User: A tryptophan on a beta strand stands out at this site, beside helices and loops rich in acidic residues. The target is a UvrD-like helicase C-terminal domain-containing protein from Cellulomonas sp. Leaf395.

Target: MRILDVPYERAIGEADDMVDTLLEEGWLPGQIALLATGSRHQLQVELVDGAGHDGYWDGFFAGEEVFWAHVLGFKGLERTVVILAVNGFREIERARTLLYTGLSRARVLLVVVGPRAEIERIGGDGVRKRLERAQVV

Starting nanobody: QVQLVESGGGLVQVGGSLRLSCVVSGSVERPVVMGWYRQAPGKRREMVADITRRGRANYAGSVKGRFTISRDNAKKTSYLQMNNVKPEDTGVYYCRLLSRRIYWGQGTQVTVSS

Backbone model:
């Protein structure tokens, strides 16, 4: 697991840059998903608007491209590599559950991007201990 | 629409040199990894070399020390310098681009003759 400590407002932009870094390290596009906890990534919005819901999900199942999603829409799914962009939470009461869902979507590599102190506060002791063992980016 | 255009293939004598080029045309977000693959008759397509945006290169063991990959980010171009070529280097050479997805060129023939 890797952690990139940035404010909420920088989480999406830094997560996008992390996609490039992972491709340079040898990960394939179809192995990568970028998940947001707060507002949806603009590319997700554009893909849904342009291709509809079915066309958007066809892109996921084809497995040839980086996939952008919200954590809620990705429940029960996984990718080899997940970038979790913690860009805020719409409902504070559900933030811990949403965070735990996002933290469990990667099969091999999880990259957490967001404000470390807030993520630890929301996730509690178990998340804090995981982050202590993470590679700081 | 994205197209990868290979050039520089052809006939080369054993021990000779050849330079392949691959130009990315069309609208593509920043090319992240550019590379070259090859396929000899009756064999699977295999990696030859690739190079990251920052210039880190990787090579197949069979070409290490003989081939050099480079790129010009401003021109969206990669180059494969093939030195001291051997008969086993004969095949179709394909340009590959990693970005949000994988793109392939149509290939260029390299034939090493004695």
């Amino acid at each position: 697991m890797r952690i990139l400590d940035v404010p909420y407002e920088r989480a999406i932009g830094e997560a996008d840059d992390m996609v490039d870094t992972l491709l340079e390290e040898g990960w394939l596009p179809g192995q990568i998903a970028l998940l947001a906890t707060g507002s949806r990534h603009q590319l997700q919005v554009e893909l849904v608007d342009g291709a509809g819901h079915d066309g958007y999900w066809d892109g996921f199942f084809a497995g040839e491209e980086v996939f952008w999603a919200h954590v809620l829409g990705f429940k029960g799914l996984e990718r080899t590599v997940v970038i979790l962009a913690v860009n805020g939470f719409r409902e504070i009461e559900r933030a811990r559950t949403l965070l735990y869902t996002g933290l469990s979507r990667a099969r091999v590599l999880l990259v957490v991007v967001g404000p470390r102190a807030e993520i630890e506060r929301i996730g509690g002791d178990g998340v804090r201990k995981r982050l202590e063992r993470a590679q700081v980016v | 629409q994205v197209q990868l255009v290979e050039s520089g293939g052809g006939l080369v004598q054993v021990g000779g040199s050849l330079r392949l080029s691959c130009v990315v045309s069309g609208s593509v977000e920043r090319p992240v990894v550019m590379g070259w693959y090859r396929q000899a008759p009756g064999k699977r397509r295999e990696m030859v070399a690739d190079i990251t945006r920052r210039g880190r290169a990787n090579y197949a063991g069979s070409v290490k020390g003989r081939f050099t990959i480079s790129r010009d980010n401003a021109k969206k171009t990669s180059y494969l310098q093939m030195n001291n070529v051997k008969p086993e280097d004969t095949g179709v050479y394909y340009c590959r681009l990693l970005s949000r997805r994988i793109y392939w060129g149509q290939g260029t023939q390299v034939t090493v003759s004695s």

How should I read its mutations?

Advisor: All structures and binding changes here are computed, with nothing measured in a lab. Numbering is sequential along each chain. Mutated residues belong to the nanobody, and their contact partners to the target. Each round modifies the template, the best design so far.

User: Arg30 in CDR1 forms salt bridges with the target's Asp17 and Asp20, Arg53 in CDR2 pairs with Asp20, and Val33 grazes Leu23. What about asparagine in place of Arg30, alanine in place of Val33 and leucine in place of Arg53?

Advisor: Predicted binding is reduced, and no reliable pose emerges. Removing two positive charges facing an acidic helix is a plausible cause.

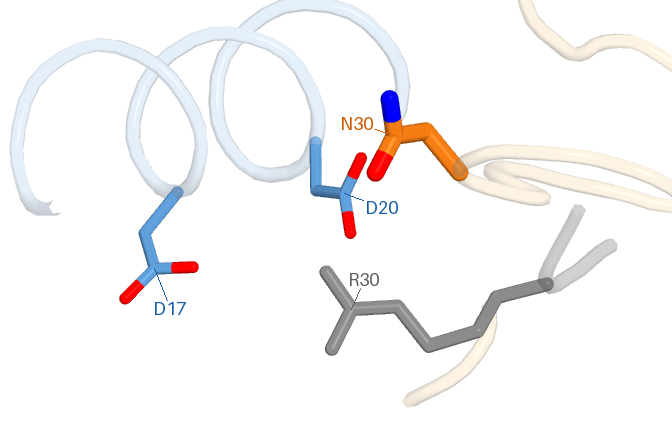
Asparagine in place of Arg30, overlaid on the template near Asp17 and Asp20, with the old side chain gray, the new orange and the target's residues blue. In every panel, a dashed line is a polar contact in that particular model; the text goes by what most predictions agree on, which may be fewer bonds.

User: Pro31 has no lasting contact, while Arg101 in CDR3 lies against Glu65 in a salt bridge. And methionine in place of Pro31, with lysine in place of Arg101?

Advisor: Predicted binding is greatly improved, making this the template. Lys101 keeps the Glu65 contacts and Met31 finds no steady partner, but Arg30 now packs against Asp20, and Val33 against Glu24. Losing proline may let CDR1 settle, though neither mutation is tested alone.

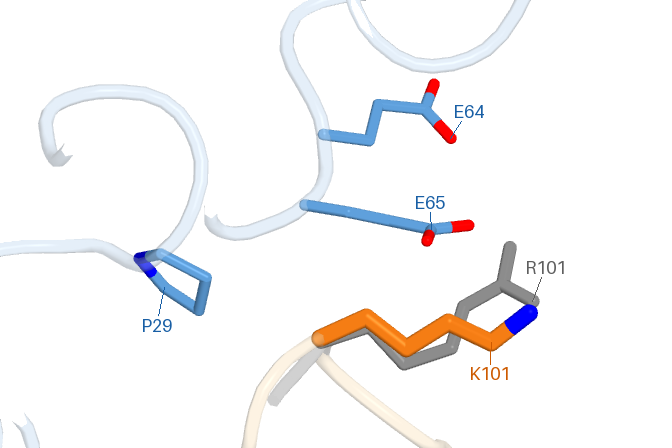
Lysine in place of Arg101, near the target's Pro29, Glu64 and Glu65.

User: Val33 now touches Glu24, Arg53 pairs with Asp20, and Leu98 contacts the target's Leu23 and Pro29. How about isoleucine in place of Val33, lysine in place of Arg53 and valine in place of Leu98?

Advisor: The trio is computed to be favorable and carries forward. Ile33 and Lys53 keep their partners, while Val98 retains only Leu23. Arg30 trades Asp17 for Asp16 and loses its packing against Asp20. These contacts leave the gain unexplained.

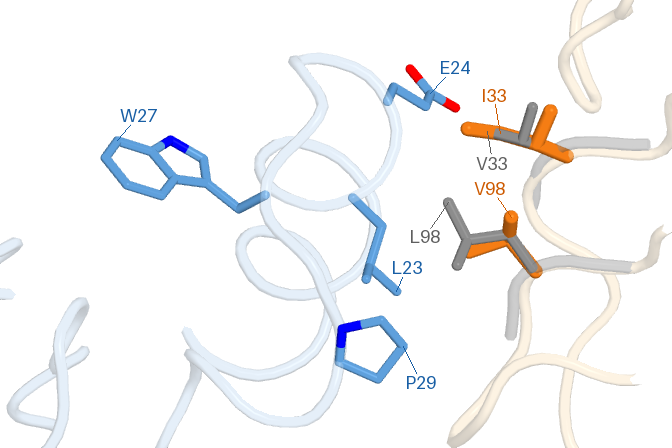
Valine in place of Leu98 and isoleucine in place of Val33, near the target's Leu23, Glu24, Trp27 and Pro29.

User: Glu29 rests on Leu43, Thr52 on Glu24, and Lys53 pairs with Asp20. What follows from serine in place of Glu29, tyrosine in place of Thr52 and histidine in place of Lys53?

Advisor: Predicted binding is sharply reduced, with the pose uncertain. Tyrosine may crowd the helix, and mostly neutral histidine would pair poorly with aspartate.

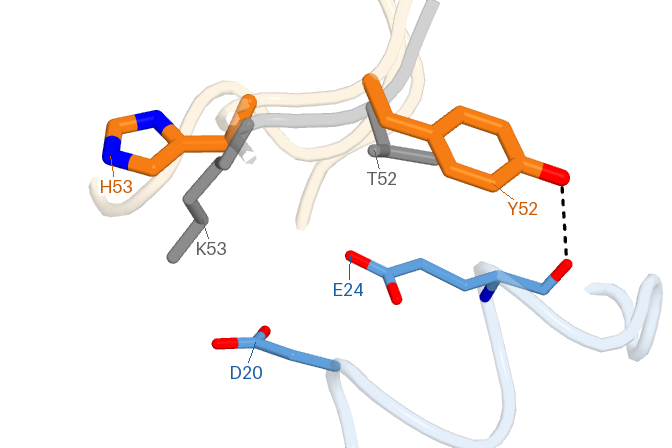
Tyrosine in place of Thr52 and histidine in place of Lys53, near Asp20 and Glu24.

User: Val32 nestles against Asp20, Leu23 and Glu24. What about tyrosine in place of Val32, with isoleucine in place of Glu29, beside Leu43?

Advisor: The pair is computed to be strongly unfavorable and yields no dependable pose. An aromatic ring may not fit where valine meets the helix.

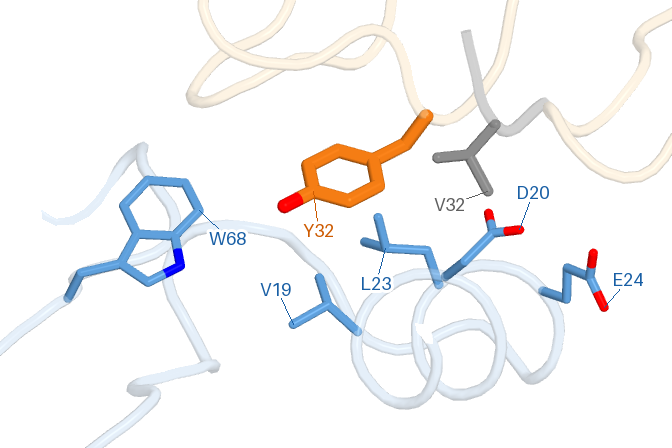
Tyrosine in place of Val32, near Val19, Asp20, Leu23, Glu24 and Trp68.

User: Arg30 bridges Asp16 and Asp20, and Ser99 brushes the target's Leu23 and Pro29. And alanine in place of Arg30, with aspartate in place of Ser99?

Advisor: Predicted binding is reduced. Ala30 hardly reaches Asp20, and Asp99 stays peripheral. Arg100 picks up Asp20, Val19 and more contact with Val66, apparently too little to offset lost salt bridges and added negative charge.

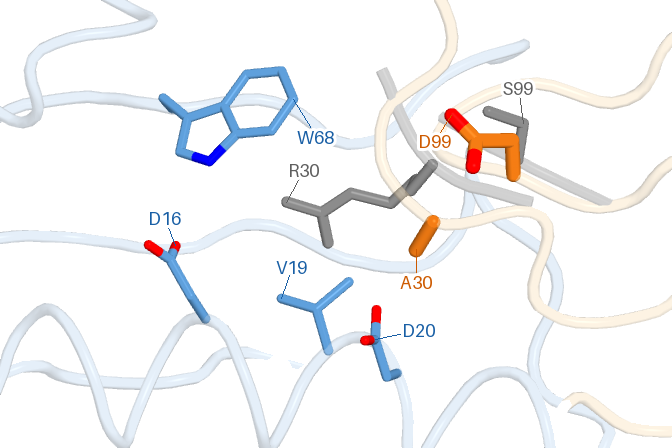
Alanine in place of Arg30 and aspartate in place of Ser99, near Asp16, Val19, Asp20 and Trp68.

User: Arg100 lies against Trp68 and makes a backbone hydrogen bond with Val66, while Lys101 touches Glu65. How does valine in place of Arg100 fare, with histidine in place of Lys101?

Advisor: Together they are computed to be unfavorable. Val100 keeps the bond and packs against Val66 and Trp68. His101 touches Glu65 and hydrogen-bonds to the Glu64 backbone. Less positive charge near this acidic loop may be the cost.

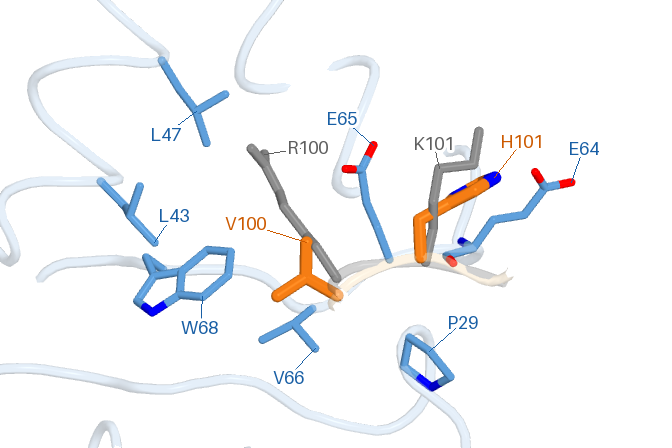
Valine in place of Arg100 and histidine in place of Lys101, with target residues including Glu64, Glu65, Val66 and Trp68.

User: Glu29 still meets Leu43, and Arg100 meets Val66 and Trp68. What about serine in place of Glu29 and glycine in place of Arg100?

Advisor: Predicted binding is improved, and both join the template. Ser29 keeps Leu43, Gly100 loses Trp68 but holds the backbone bond, and Arg30 gains Val19. Shedding a negative charge near an acidic surface may help.

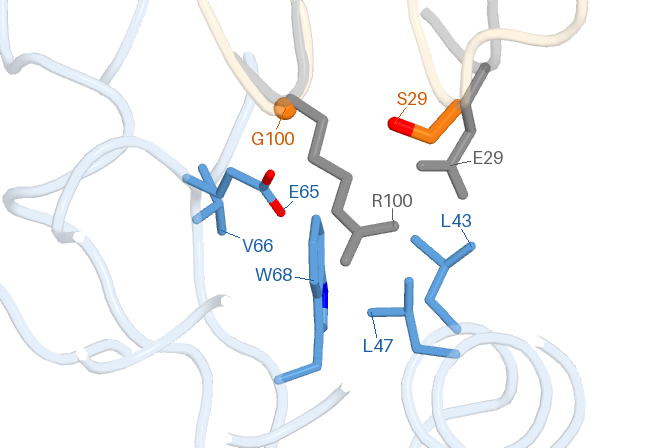
Glycine in place of Arg100 and serine in place of Glu29, near Leu43, Leu47, Glu65, Val66 and Trp68.

User: And threonine in place of Ser29, which touches Leu43?

Advisor: Predicted binding is essentially unchanged, so serine stays. Thr29 also meets Leu43, while Ile33 loses Glu24. The extra methyl seems to add little.

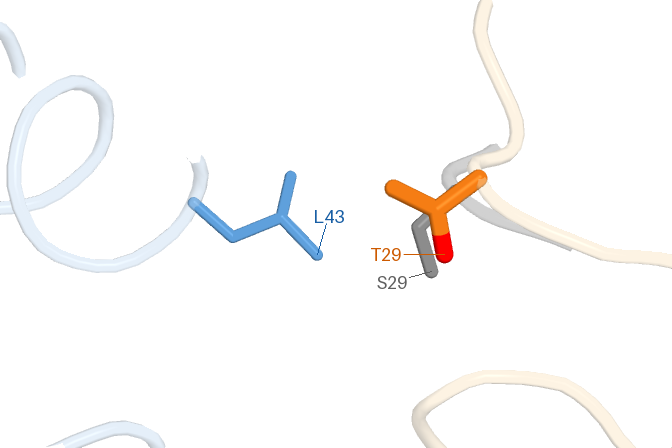
Threonine in place of Ser29, beside Leu43.

User: Thr52 touches Glu24, Lys53 pairs with Asp20, and Ser99 skims the target's Leu23 and Pro29. What of valine in place of Thr52, leucine in place of Lys53 and lysine in place of Ser99?

Advisor: The set is computed to be very unfavorable, leaving the pose unresolved. Again a loss accompanies removal of the charge at 53, though the other mutations could contribute.

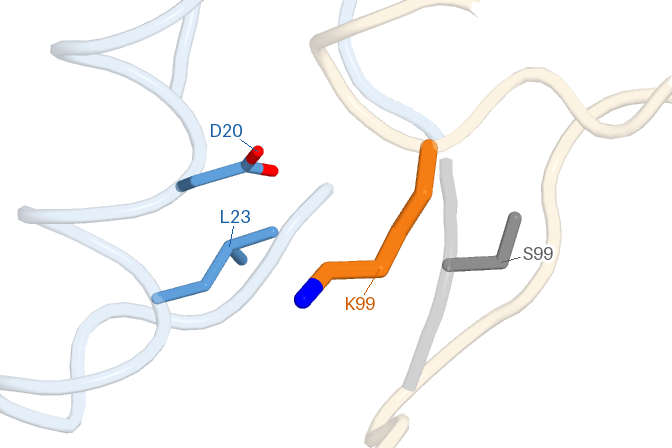
Lysine in place of Ser99, near Asp20 and Leu23.

User: Val32 sits against the helix, Lys53 pairs with Asp20, and Arg56 grazes Glu24. How about threonine in place of Val32, arginine in place of Lys53 and lysine in place of Arg56?

Advisor: Predicted binding is much reduced, without a trustworthy pose. The charges are preserved and earlier templates accommodate Arg53, so suspicion falls on threonine's polar hydroxyl near Leu23.

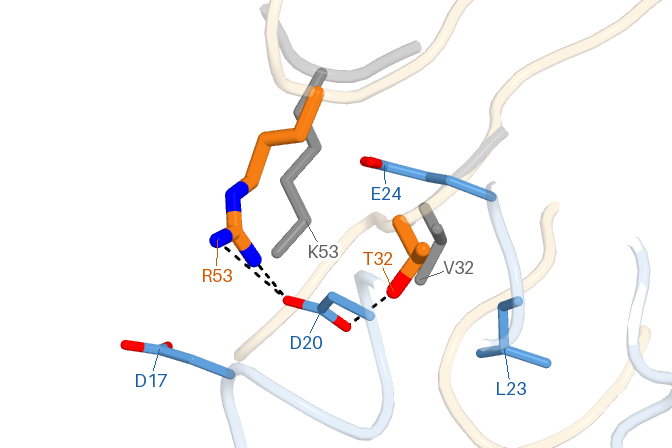
Threonine in place of Val32 and arginine in place of Lys53, near Asp17, Asp20, Leu23 and Glu24.

User: Val32 and Val98 both contact Leu23. And glutamine in place of Val32, with isoleucine in place of Val98?

Advisor: This is computed to be strongly unfavorable, and the pose is again uncertain. Since the similarly sized leucine is tolerated at 98, the longer, polar glutamine seems the likelier cause.

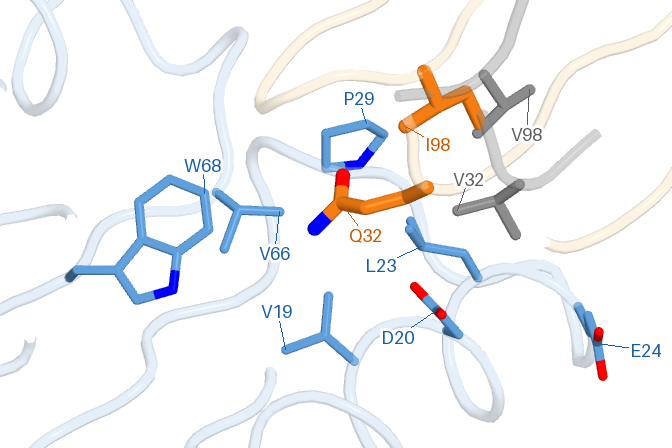
Glutamine in place of Val32 and isoleucine in place of Val98, with target residues including Asp20, Leu23, Glu24 and Pro29.

User: Gly100 offers only its backbone bond to Val66. What does valine in place of Gly100 do?

Advisor: Predicted binding is improved, giving a new template. Val100 keeps the bond and adds packing against Val66 and Trp68, though Arg30 loses Val19. Covering that hydrophobic patch probably explains the gain. It also suggests histidine is the liability in the earlier Val100 and His101 pairing, although the templates differ.

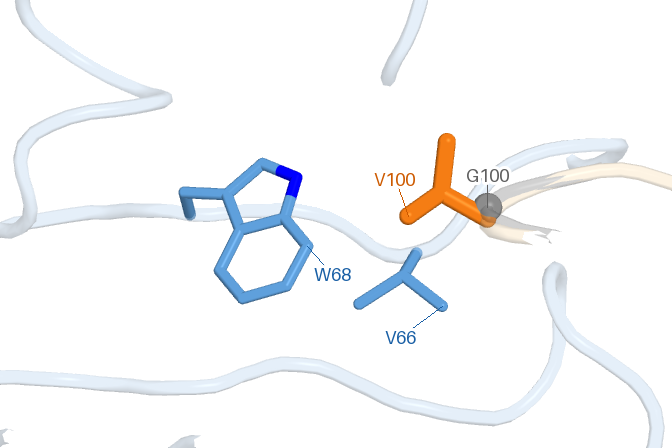
Valine in place of Gly100, beside Val66 and Trp68.

User: Arg30 bridges Asp16 and Asp20 and bonds to the Asp16 backbone, while Val100 covers Val66 and Trp68. What about histidine in place of Arg30 and tyrosine in place of Val100?

Advisor: Predicted binding is greatly reduced. His30 touches and hydrogen-bonds to Asp20 but forms no salt bridge. Tyr100 keeps valine's contacts and adds Val19, which seemingly cannot repay the lost charge pairing.

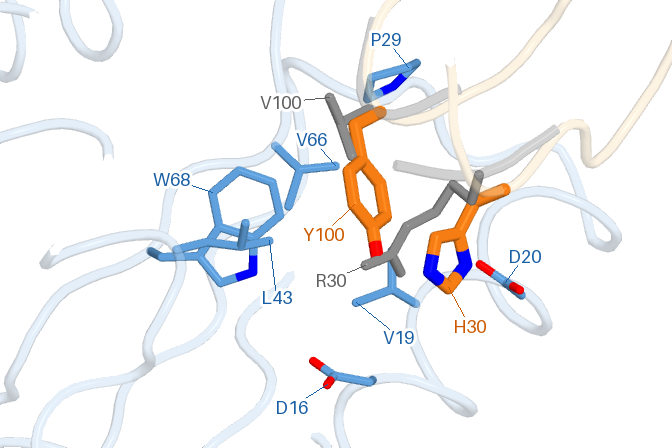
Tyrosine in place of Val100 and histidine in place of Arg30, with target residues including Asp16, Val19, Asp20, Val66 and Trp68.

User: Ser29 touches Leu43, Ile33 touches Glu24, and Ser99 brushes the target's Leu23 and Pro29. And leucine in place of Ser29, leucine in place of Ile33 and aspartate in place of Ser99?

Advisor: The combination is computed to be very unfavorable. All three keep their contacts, so these offer no explanation. Repulsion between Asp99 and the acidic target is one possibility.

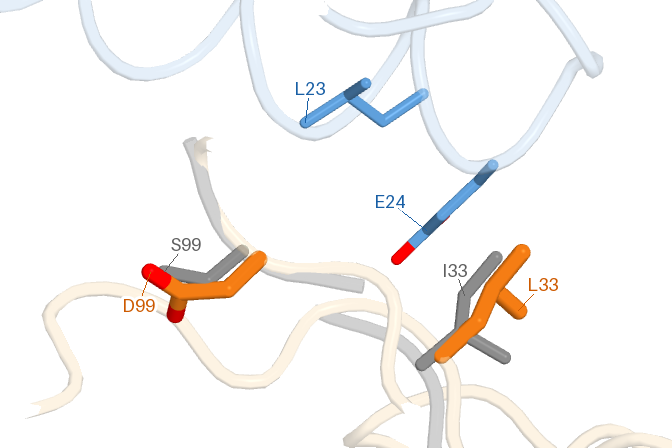
Leucine in place of Ile33 and aspartate in place of Ser99, near Leu23 and Glu24.

User: Which design is best overall, and what does this target want?

Advisor: The best carries Ser29, Met31, Ile33, Lys53, Val98, Val100 and Lys101. Its predicted binding is far better than at the start, with a confidently modelled interface.

Final nanobody: QVQLVESGGGLVQVGGSLRLSCVVSGSVSRMVIMGWYRQAPGKRREMVADITKRGRANYAGSVKGRFTISRDNAKKTSYLQMNNVKPEDTGVYYCRLVSVKIYWGQGTQVTVSS

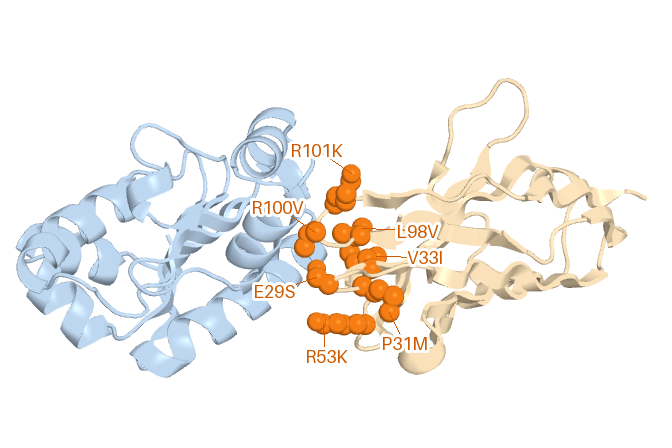
The final complex, with the target pale blue, the nanobody pale orange and side chains that differ from the start as orange spheres.

The predictions favor positive charges facing the target's acids: Arg30 at Asp16 and Asp20, Lys53 at Asp20, and Lys101 at Glu65. They favor compact hydrophobic side chains between them: Val32 and Val98 at Leu23, Ile33 at Glu24, and Val100 over Val66 and Trp68, with its backbone bonded to Val66. Ile102 rests on the target's Pro29, Thr52 meets Glu24, and serine or threonine at 29 suits Leu43.

They disfavor neutral residues at 30, 53 or 101, bulky or polar ones at 32, and a charge at 99, though each of these warnings rests on mutations made in combination.